The target is a PIN domain-containing protein from Cyanobacteriota: MKLLLDTHIWLWYLLGDQRLSSQITTAIADPNTELWLSPISIWETLILAEKRRISLHPDPITWVNLALKTLKTHEAVMNYAIAILNRHISLPHQDPSDRFIVATAIYYGLTLATVDANITSNSAIQTVS

The starting binder is an antibody Fv: VH: QVQLQESGPGLVKPSETLSLTCTVSGFDISRYTIHWVRQAPGKGLEWLGVIDYDDDPYYNTPFTSRLTISVDTSKNQFSLKLSSVTAADTAVYYCARMSALVLDHWGQGTLVTVSS VL: EIVLTQSPDFQSVTPKEKVTITCRASQSVSKNLHWYQQKPDQSPKLLIKHASTLQSGIPSRFSGSGSGTDFTLTINSLEAEDAATYYCQQSYSFTLTFGQGTKLEIK

Structure prediction before any mutation:
């Protein structure tokens, strides 16, 4: 399975958060799962830390670099096609980062790990939650 | 099959540099990180540091001034150098692979004795 | 630094007994706590990952539980081959730390 982690799923796994389902936890830990992460998730994580919505030690930049060493992922590189696709996705009003992550999943043919009901209810998007 | 094997000298003189290699096989080194852990005789496990295949190490704080960890991707070899050694550095040295936050495979270890 | 304190340091045990080993973290590590077995003159071997998930190939008599600061490793019917030292390890901070170890010997 080729699995794109949304930002919260990625954070919850690394931080051991109990909100993460056993299904997603097992999928991430499975060596046969190909894990993917968008640069948007890194940017969003740093914004969350800047706004004090999360606390990352020893500091947010060091934490992110160590997190990327600890849970290896394929980088879902941003491009013009993803940006264009972002505007064609039929989703209710969503913030731009969520739309980019969904567009990324579609572009690379990935299953999206997410708990966002607006995304999981959309049959055009392959999800696991 | 995943394999890690440490090698190096069994004896190092005080004040000299301890130098080890870890040769790995059976997995794609770009998908995992390699950790170094040591164990003094009769003591517990002490984490030394980690390295990514792109030669980007991170060290445990007490070792930052003496420790160098590196990789030669063409040989699937990871290296550890610890400078200015003392008797306190006598230990079995392990390399281990990290997968999903755990050290799932370990080498057999190599004993390094620091003695005159 | 996150300190892990195991209890007991040493236990002499009889085959077929249920054995419980605890690990207490100096701060919450959520579920990022793992257990290793080390037999004499061998490298550590992963037993339990993420507090409670049994590693592939490990006998079902081993189990783990806990979250936050208090964790337990249980051997539900000890076998002679289980004589070893057991370590907990946290990966919540990416500077990994290990407990001091719990040595089990057979009576």
């Amino acid at each position: 399975m080729k699995l794109l982690l949304d930002t919260h799923i990625w954070l919850w796994y690394l931080l051991g958060d109990q909100r993460l389902s056993s299904q997603i936890t097992t999928a991430i830990a499975d060596p046969n799962t190909e894990l993917w992460l968008s640069p948007i998730s890194i940017w969003e994580t740093l914004i969350l830390a800047e706004k004090r919505r999360i606390s990352l030690h020893p500091d947010p930049i060091t934490w992110v670099n160590l997190a990327l060493k600890t849970l290896k992922t394929h980088e879902a590189v941003m491009n013009y096609a993803i940006a264009i696709l972002n505007r064609h996705i039929s989703l209710p009003h969503q913030d731009p980062s969520d739309r980019f992550i969904v567009a990324t999943a579609i572009y690379y043919g990935l299953t999206l790990a997410t708990v966002d009901a607006n995304i999981t209810s959309n049959s055009a998007i392959q999800t696991v939650s | 099959q995943v394999q890690l094997q440490e090698s190096g000298p069994g004896l190092v003189k005080p004040s000299e540099t301890l130098s080890l290699t870890c040769t790995v096989s059976g997995f794609d080194i770009s998908r995992y990180t390699i950790h170094w852990v040591r164990q003094a005789p009769g003591k517990g496990l002490e984490w030394l540091g980690v390295i990514d295949y792109d030669d980007d190490p991170y060290y445990n704080t007490p070792f930052t001034s003496r420790l160098t960890i590196s990789v030669d991707t063409s040989k699937n070899q990871f290296s550890l150098k610890l400078s200015s050694v003392t008797a306190a550095d006598t230990a079995v040295y392990y390399c281990a692979r990290m997968s999903a936050l755990v050290l799932d495979h370990w080498g057999q270890g190599t004993l390094v004795t620091v003695s005159s | 630094e996150i300190v892990l304190t195991q209890s007991p340091d040493f236990q002499s045990v009889t085959p077929k007994e249920k054995v419980t080993i605890t690990c207490r973290a100096s701060q919450s590590v959520s579920k990022n706590l793992h257990w290793y077995q080390q037999k004499p003159d061998q490298s550590p071997k992963l037993l339990i990952k993420h507090a409670s998930t049994l590693q592939s190939g490990i006998p079902s008599r081993f189990s783990g539980s806990g979250s936050g600061t208090d964790f337990t490793l249980t051997i539900n019917s000890l076998e002679a081959e289980d004589a070893a030292t057991y370590y907990c390890q946290q990966s919540y901070s990416f500077t990994l730390t290990f407990g001091q170890g719990t040595k089990l010997e057979i009576k």

The site combines hydrophobic helix residues, including the target's Tyr13, Leu14, Leu15, Trp63 and Leu66, with exposed backbone and two lysines, Lys69 and Lys72. Numbering runs sequentially along each chain, not by an antibody scheme. All structures and binding effects here are computed, not measured. Each step is compared with the parent, the best design up to that point.

## Step 1: Two VL loops

What happens with VL Ser30→Ile and VL Phe94→Glu? Computed binding drops sharply, and no reliable pose emerges. In the parent, VL Ser30 hydrogen-bonds to the target's Leu15 backbone, while VL Phe94 nestles among target Leu14, Trp63, Leu66, Ala67 and Thr70. Burying a charge in that largely greasy patch is probably costly, though the two changes cannot be separated.

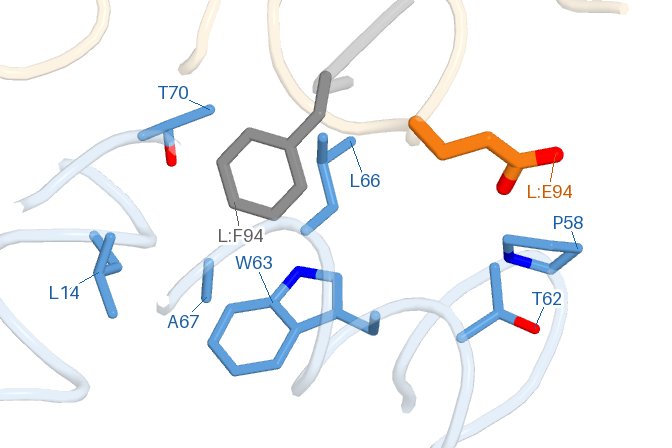
VL Phe94→Glu near target Leu14, Trp63 and Leu66, with the old side chain gray, the new one orange and target residues blue. Throughout, dashed lines are the polar contacts of just the one model drawn; the text counts only contacts that most of the models share.

## Step 2: A lysine in CDR-L1

How does VL Lys31→Ile fare? It is predicted to improve binding, and it joins the parent. The lysine only grazes the target's Gly16 and Gln18, whereas isoleucine rests against both. A compact, branched side chain may settle on this loop more easily than a long, charged one.

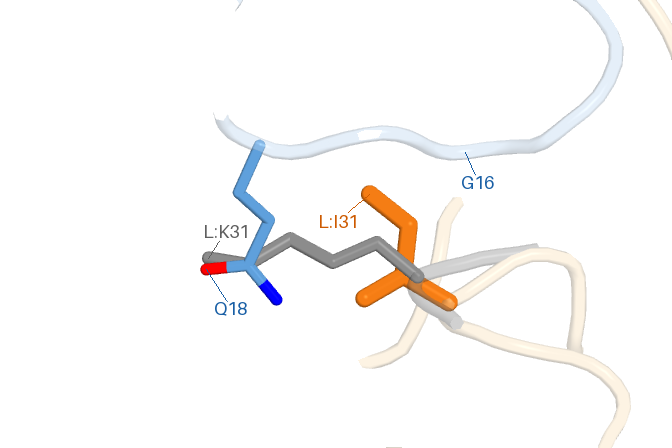
VL Lys31→Ile beside target Gly16 and Gln18.

## Step 3: CDR-L1 neighbors

What about VL Ile31→His with VL Asn32→Ile? The pair is predicted to impair binding severely, and the antibody cannot be placed with confidence. VL Ile31's fit against target Gly16 and Gln18 may be disturbed, and isoleucine cannot replace the side-chain hydrogen bond from VL Asn32 to the target's Leu14 backbone. Either could be responsible.

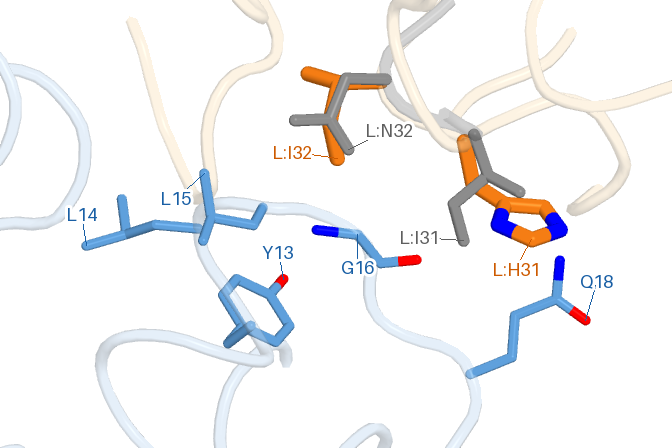
VL Ile31→His and Asn32→Ile, laid onto the parent's pose near target Leu14, Gly16 and Gln18.

## Step 4: A ring in CDR-H1

Does VH Tyr32→Ala make a difference? Computed binding holds about level, so the parent stays. The tyrosine only brushes target Pro31 and Lys72, and alanine still skims the latter. Elsewhere, VH Asp54 gains a salt bridge to target Lys72 while VH Met98 leaves target Thr70. The ring appears dispensable.

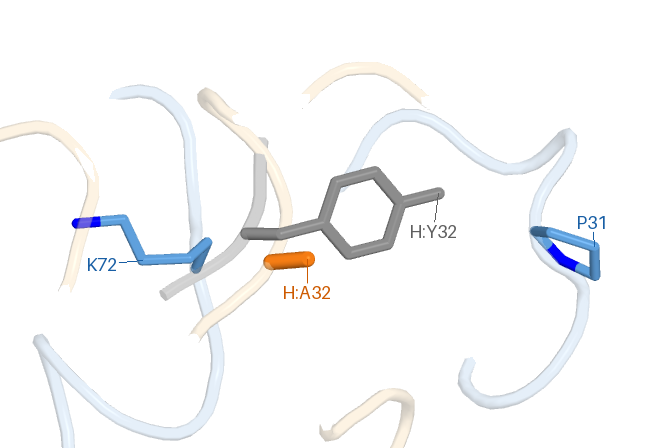
VH Tyr32→Ala beside target Pro31 and Lys72.

## Step 5: Two CDR-H1 positions

What follows from VH Arg31→Thr plus VH Thr33→Trp? Computed binding falls steeply, with no dependable pose. In the parent, VH Arg31 lies against target His74, and VH Thr33 touches both target lysines while hydrogen-bonding to the Lys69 backbone. Tryptophan may be too large for that spot, but losing the arginine could also matter.

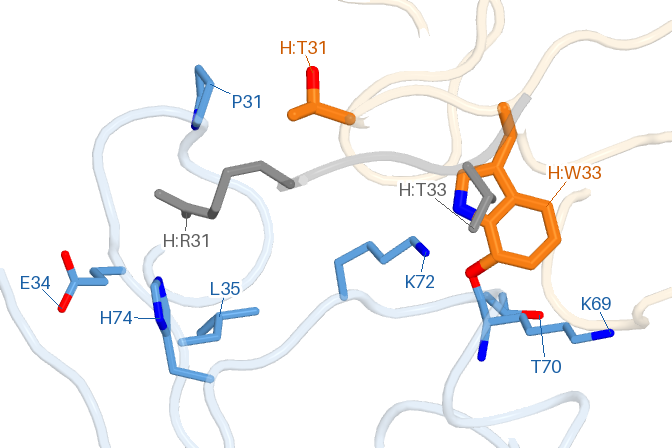
VH Arg31→Thr and Thr33→Trp near target Lys69, Lys72 and His74.

## Step 6: Acid to amide

What does VH Asp52→Asn do? Predicted binding is essentially unchanged, and the change is not kept. Asparagine gives up the salt bridge to target Lys72 and leans on target Lys69 instead. VH Asp54 takes over the bridge, which may explain the tolerance.

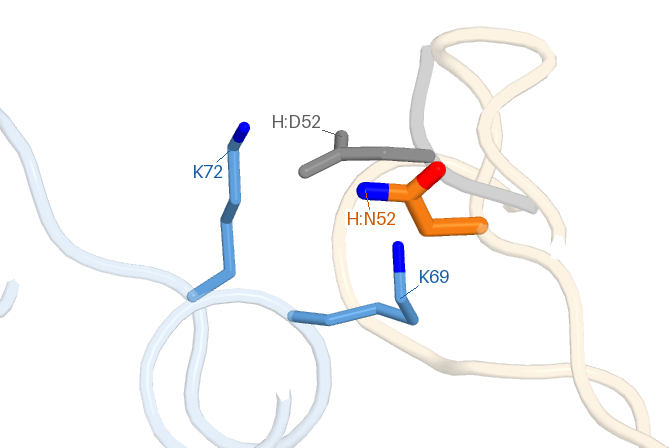
VH Asp52→Asn with target Lys69 and Lys72.

## Step 7: Ring to acid

How does the target receive VH Tyr58→Asp? Computed binding goes down. The tyrosine covers target Leu66, and aspartate trades that contact for a salt bridge with target Lys69. An exposed charge pair apparently does not repay the lost hydrophobic packing.

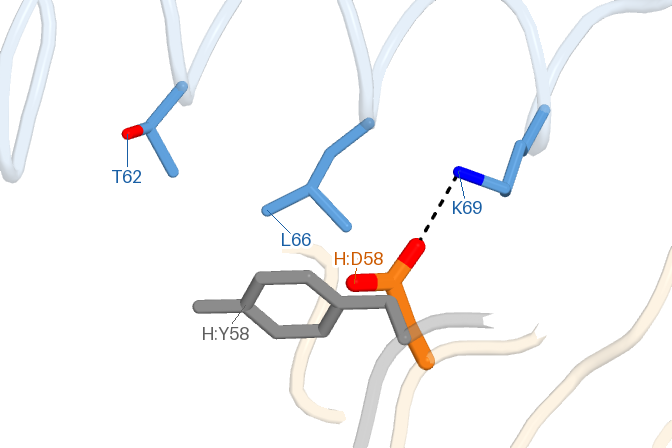
VH Tyr58→Asp near target Leu66 and Lys69.

## Step 8: A hydroxyl in CDR-L3

Does VL Tyr92→Phe matter? It is predicted to impair binding. Both rings sit against target Leu15, and VH Arg31 and Asp52 even gain contacts with the target's lysines, so the contacts do not explain the decline.

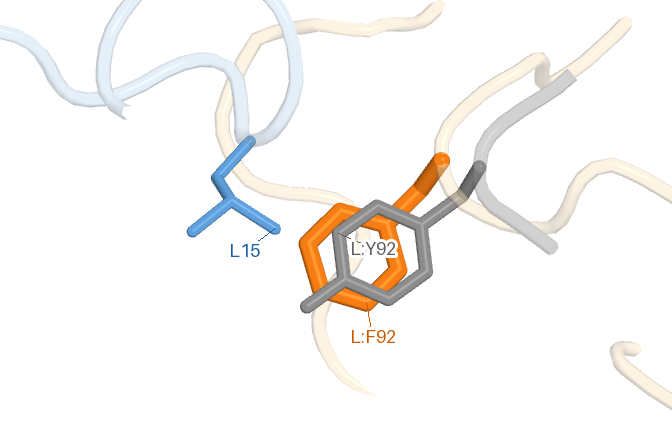
VL Tyr92→Phe beside target Leu15.

## Step 9: Two tyrosines

What if VH Tyr58→Asp and VL Tyr92→Phe come together? Computed binding goes far down. VL Phe92 still meets target Leu15, but VH Asp58 now hardly reaches target Leu66 or Lys69, offering neither packing nor a salt bridge. The two separate penalties seem to accumulate.

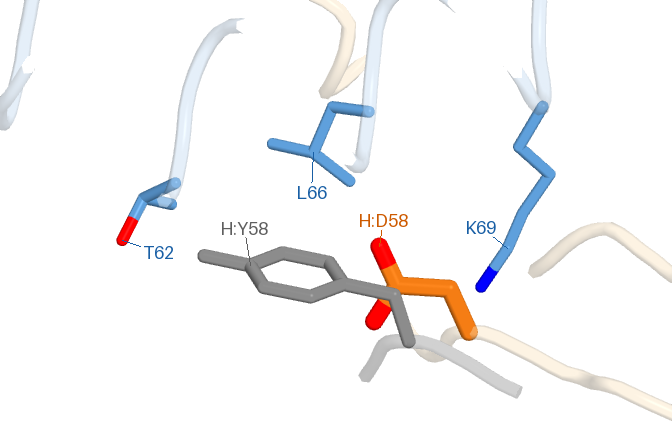
VH Tyr58→Asp with target Thr62, Leu66 and Lys69.

## Step 10: A serine and a threonine

Where do VL Ser30→Asp and VL Thr95→Val lead? They are predicted to impair binding greatly, leaving the pose uncertain. The parent's VL Ser30 hydrogen-bonds to the backbone of target Leu15 and Gly16, while VL Thr95 has no lasting target contact. Aspartate might be repelled by backbone carbonyls and the target's nearby Asp17, or valine might disturb CDR-L3.

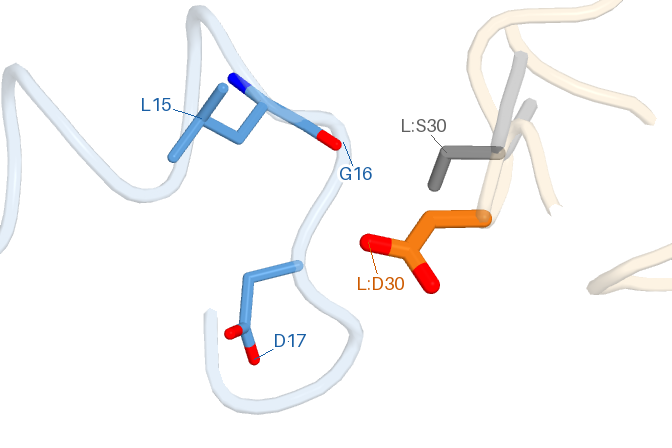
VL Ser30→Asp near target Leu15, Gly16 and Asp17.

## Step 11: Ring to flexible chain

How does VH Tyr58→Met compare? Computed binding declines. Methionine still touches target Leu66, but VH Met98 loses its contact with target Thr70. Together with the aspartate result, this suggests that a broad, rigid ring supplies something hydrophobicity alone does not.

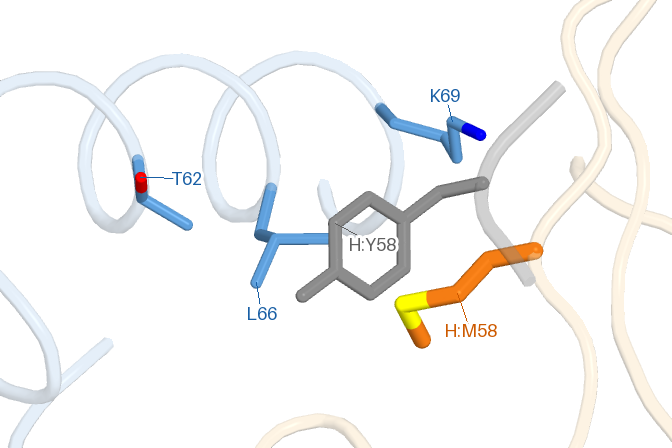
VH Tyr58→Met beside target Leu66 and Lys69.

## Step 12: An aromatic in CDR-L1

What is the effect of VL Ser30→Phe? Predicted binding stays about the same, and the parent is retained. Serine's hydrogen bonds to the target's Leu15 and Gly16 backbone give way to ring contacts with its Gly16 and Asp17. Those bonds therefore look replaceable.

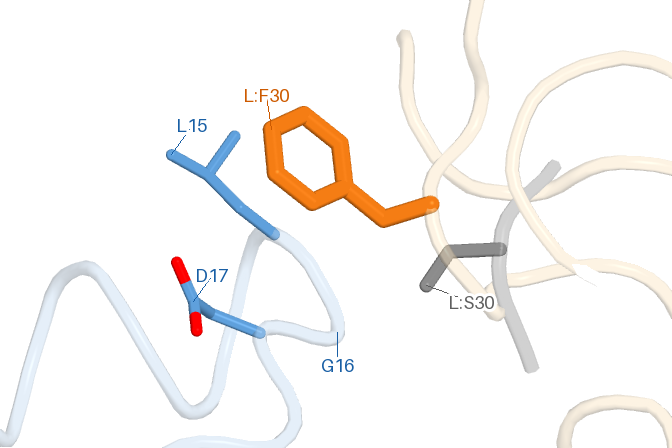
VL Ser30→Phe with target Leu15, Gly16 and Asp17.

## Step 13: Two VH charges

What comes of VH Arg31→Thr with VH Asp52→Tyr? Computed binding drops a long way, and the pose shifts. Threonine loses the arginine's contact with target His74. Tyrosine gives up the salt bridge to target Lys72 and lies across the target's Leu66, Lys69 and Thr70, while VH Met98 and Leu101 both leave that threonine. The ring may be displacing its neighbors, although neither change is tested alone.

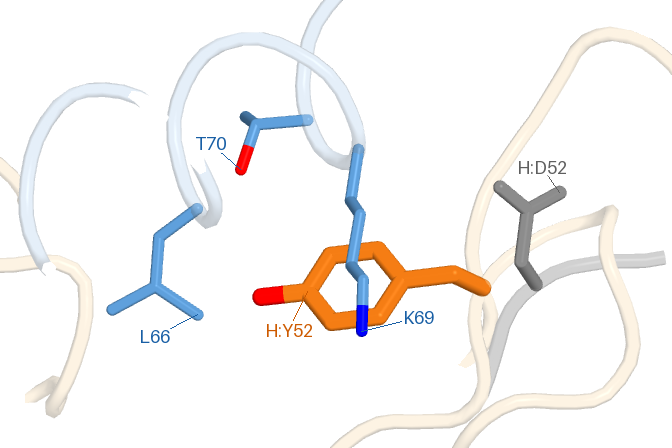
VH Asp52→Tyr near target Leu66, Lys69 and Thr70, with the parent laid onto the variant's pose.

## Step 14: CDR-H1 and CDR-H3

How do VH Thr33→Ser and VH Ala100→Lys fare? Computed binding goes up, and both are carried forward. Serine keeps the hydrogen bond to the target's Lys69 backbone but sheds threonine's packing. Where alanine touches only target Ala29, lysine reaches target Ile28 and Leu35 and hydrogen-bonds to the Ile28 backbone. That reach is a plausible source of the gain, but the credit belongs to the pair.

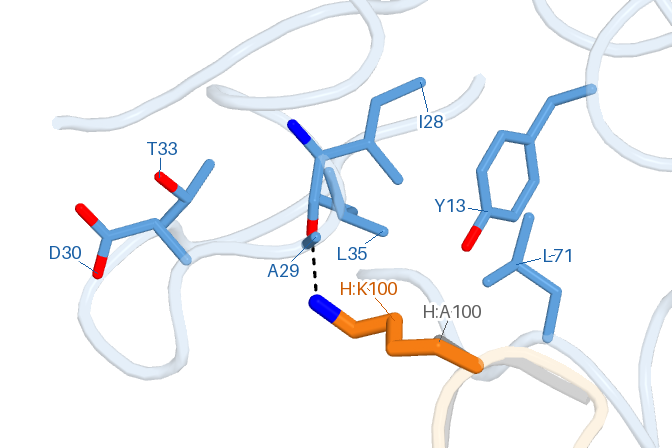
VH Ala100→Lys among target Ile28, Ala29, Asp30, Thr33 and Leu35.

## Step 15: An aspartate in CDR-H2

Does VH Asp54→Ser move anything? Computed binding is about unchanged, so the aspartate stays. Neither side chain holds a steady contact with the target here, which fits a neutral result.

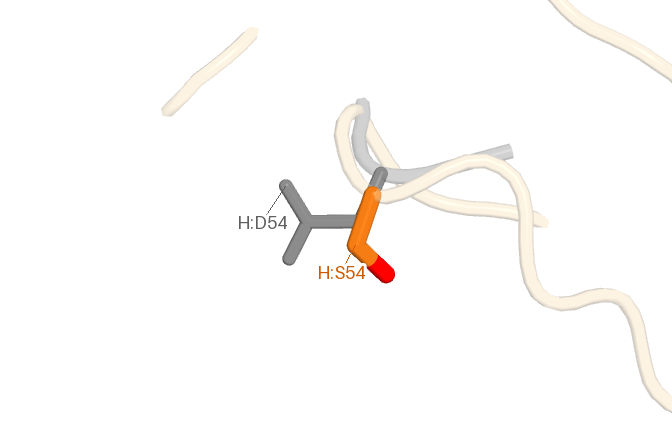
VH Asp54→Ser, with no target residue close enough to draw.

## Step 16: Removing a side chain

What happens with VL Ser30→Gly? It is predicted to improve binding and enters the parent. Glycine loses the hydrogen bond to the target's Leu15 backbone and makes little contact itself, but neighboring VL Ile31 gains a backbone-to-backbone hydrogen bond with target Gly16. Glycine's flexibility may let the two loops align. Farther away, VH Lys100 adds contact with target Ala29, while VH Ser33 loses its bond to target Lys69.

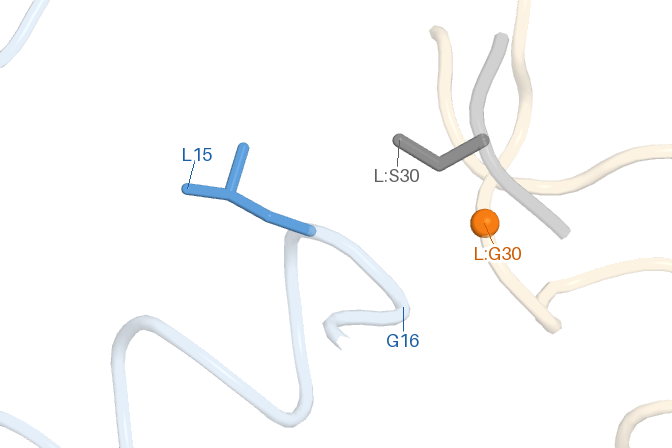
VL Ser30→Gly beside target Leu15 and Gly16.

## Step 17: CDR-H3 and CDR-L1

What about VH Lys100→Ile with VL Gly30→His? Together they are predicted to impair binding heavily. The parent's VH Lys100 hydrogen-bonds to the backbone of target Ile28, Asp30 and Thr33. Isoleucine contacts target Tyr13, Ala29 and Leu71 but cannot make those bonds. Histidine presses on target Leu15 and Gly16, and nearby VL Asn32 loses its bond to the target's Tyr13 backbone. The new packing seems a poor exchange for the hydrogen bonds, though either change could dominate.

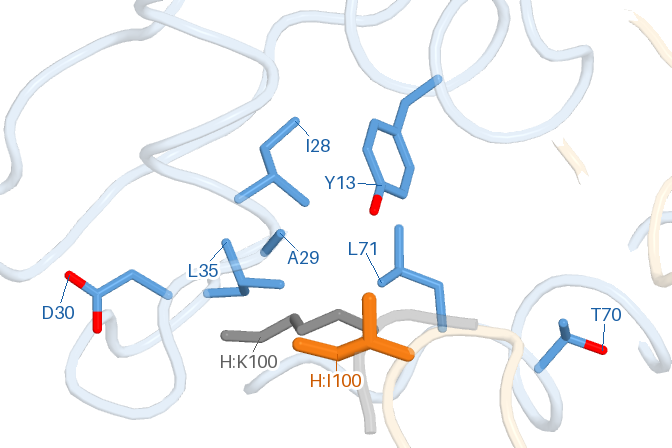
VH Lys100→Ile among target Tyr13, Ile28, Ala29, Asp30 and Leu71.

## The resulting design

The best design comes from step 16 and carries VH Thr33→Ser, VH Ala100→Lys, VL Ser30→Gly and VL Lys31→Ile. Its predicted binding is far better than the starting design's, and its interface is modelled with confidence.

Its sequence is: VH: QVQLQESGPGLVKPSETLSLTCTVSGFDISRYSIHWVRQAPGKGLEWLGVIDYDDDPYYNTPFTSRLTISVDTSKNQFSLKLSSVTAADTAVYYCARMSKLVLDHWGQGTLVTVSS VL: EIVLTQSPDFQSVTPKEKVTITCRASQSVGINLHWYQQKPDQSPKLLIKHASTLQSGIPSRFSGSGSGTDFTLTINSLEAEDAATYYCQQSYSFTLTFGQGTKLEIK

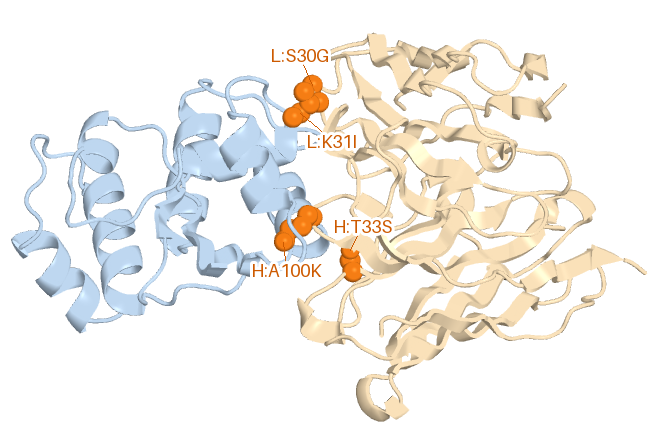
The whole complex, with the target pale blue, the binder pale orange and side chains that differ from the start as orange spheres.

## What this target wants

The predictions favor a hydrophobic center. VL Phe94 fills the patch around target Leu14, Trp63 and Leu66, and VH Leu101 meets target Tyr13, Leu14, Thr70 and Leu71, though neither is varied alone. Beside them, tyrosine is preferred to aspartate or methionine at VH 58, over target Leu66, and to phenylalanine at VL 92, over target Leu15.

Around that center, the favored design engages the target's backbone. A long hydrogen-bond donor, VH Lys100, paired with a small VH Ser33, reaches target Ile28, Asp30 and Thr33. Along the target's Tyr13 to Gly16, the preferred arrangement is glycine at VL 30, isoleucine at VL 31 and a hydrogen-bonding asparagine at VL 32. VH Asp52 and Asp56 provide charge partners for the target's lysines, although asparagine is tolerated at VH 52 with VH Asp54 nearby. VH 32 and 54 each accept a smaller residue.

The predictions argue against giving up aromatic packing for a surface salt bridge. Less certainly, because the evidence comes from paired changes, they discourage acids at VL 30 or 94, large rings at VH 33 or 52, hydrophobic replacements for VL Asn32 or VH Lys100, and removing VH Arg31 from its place against target His74.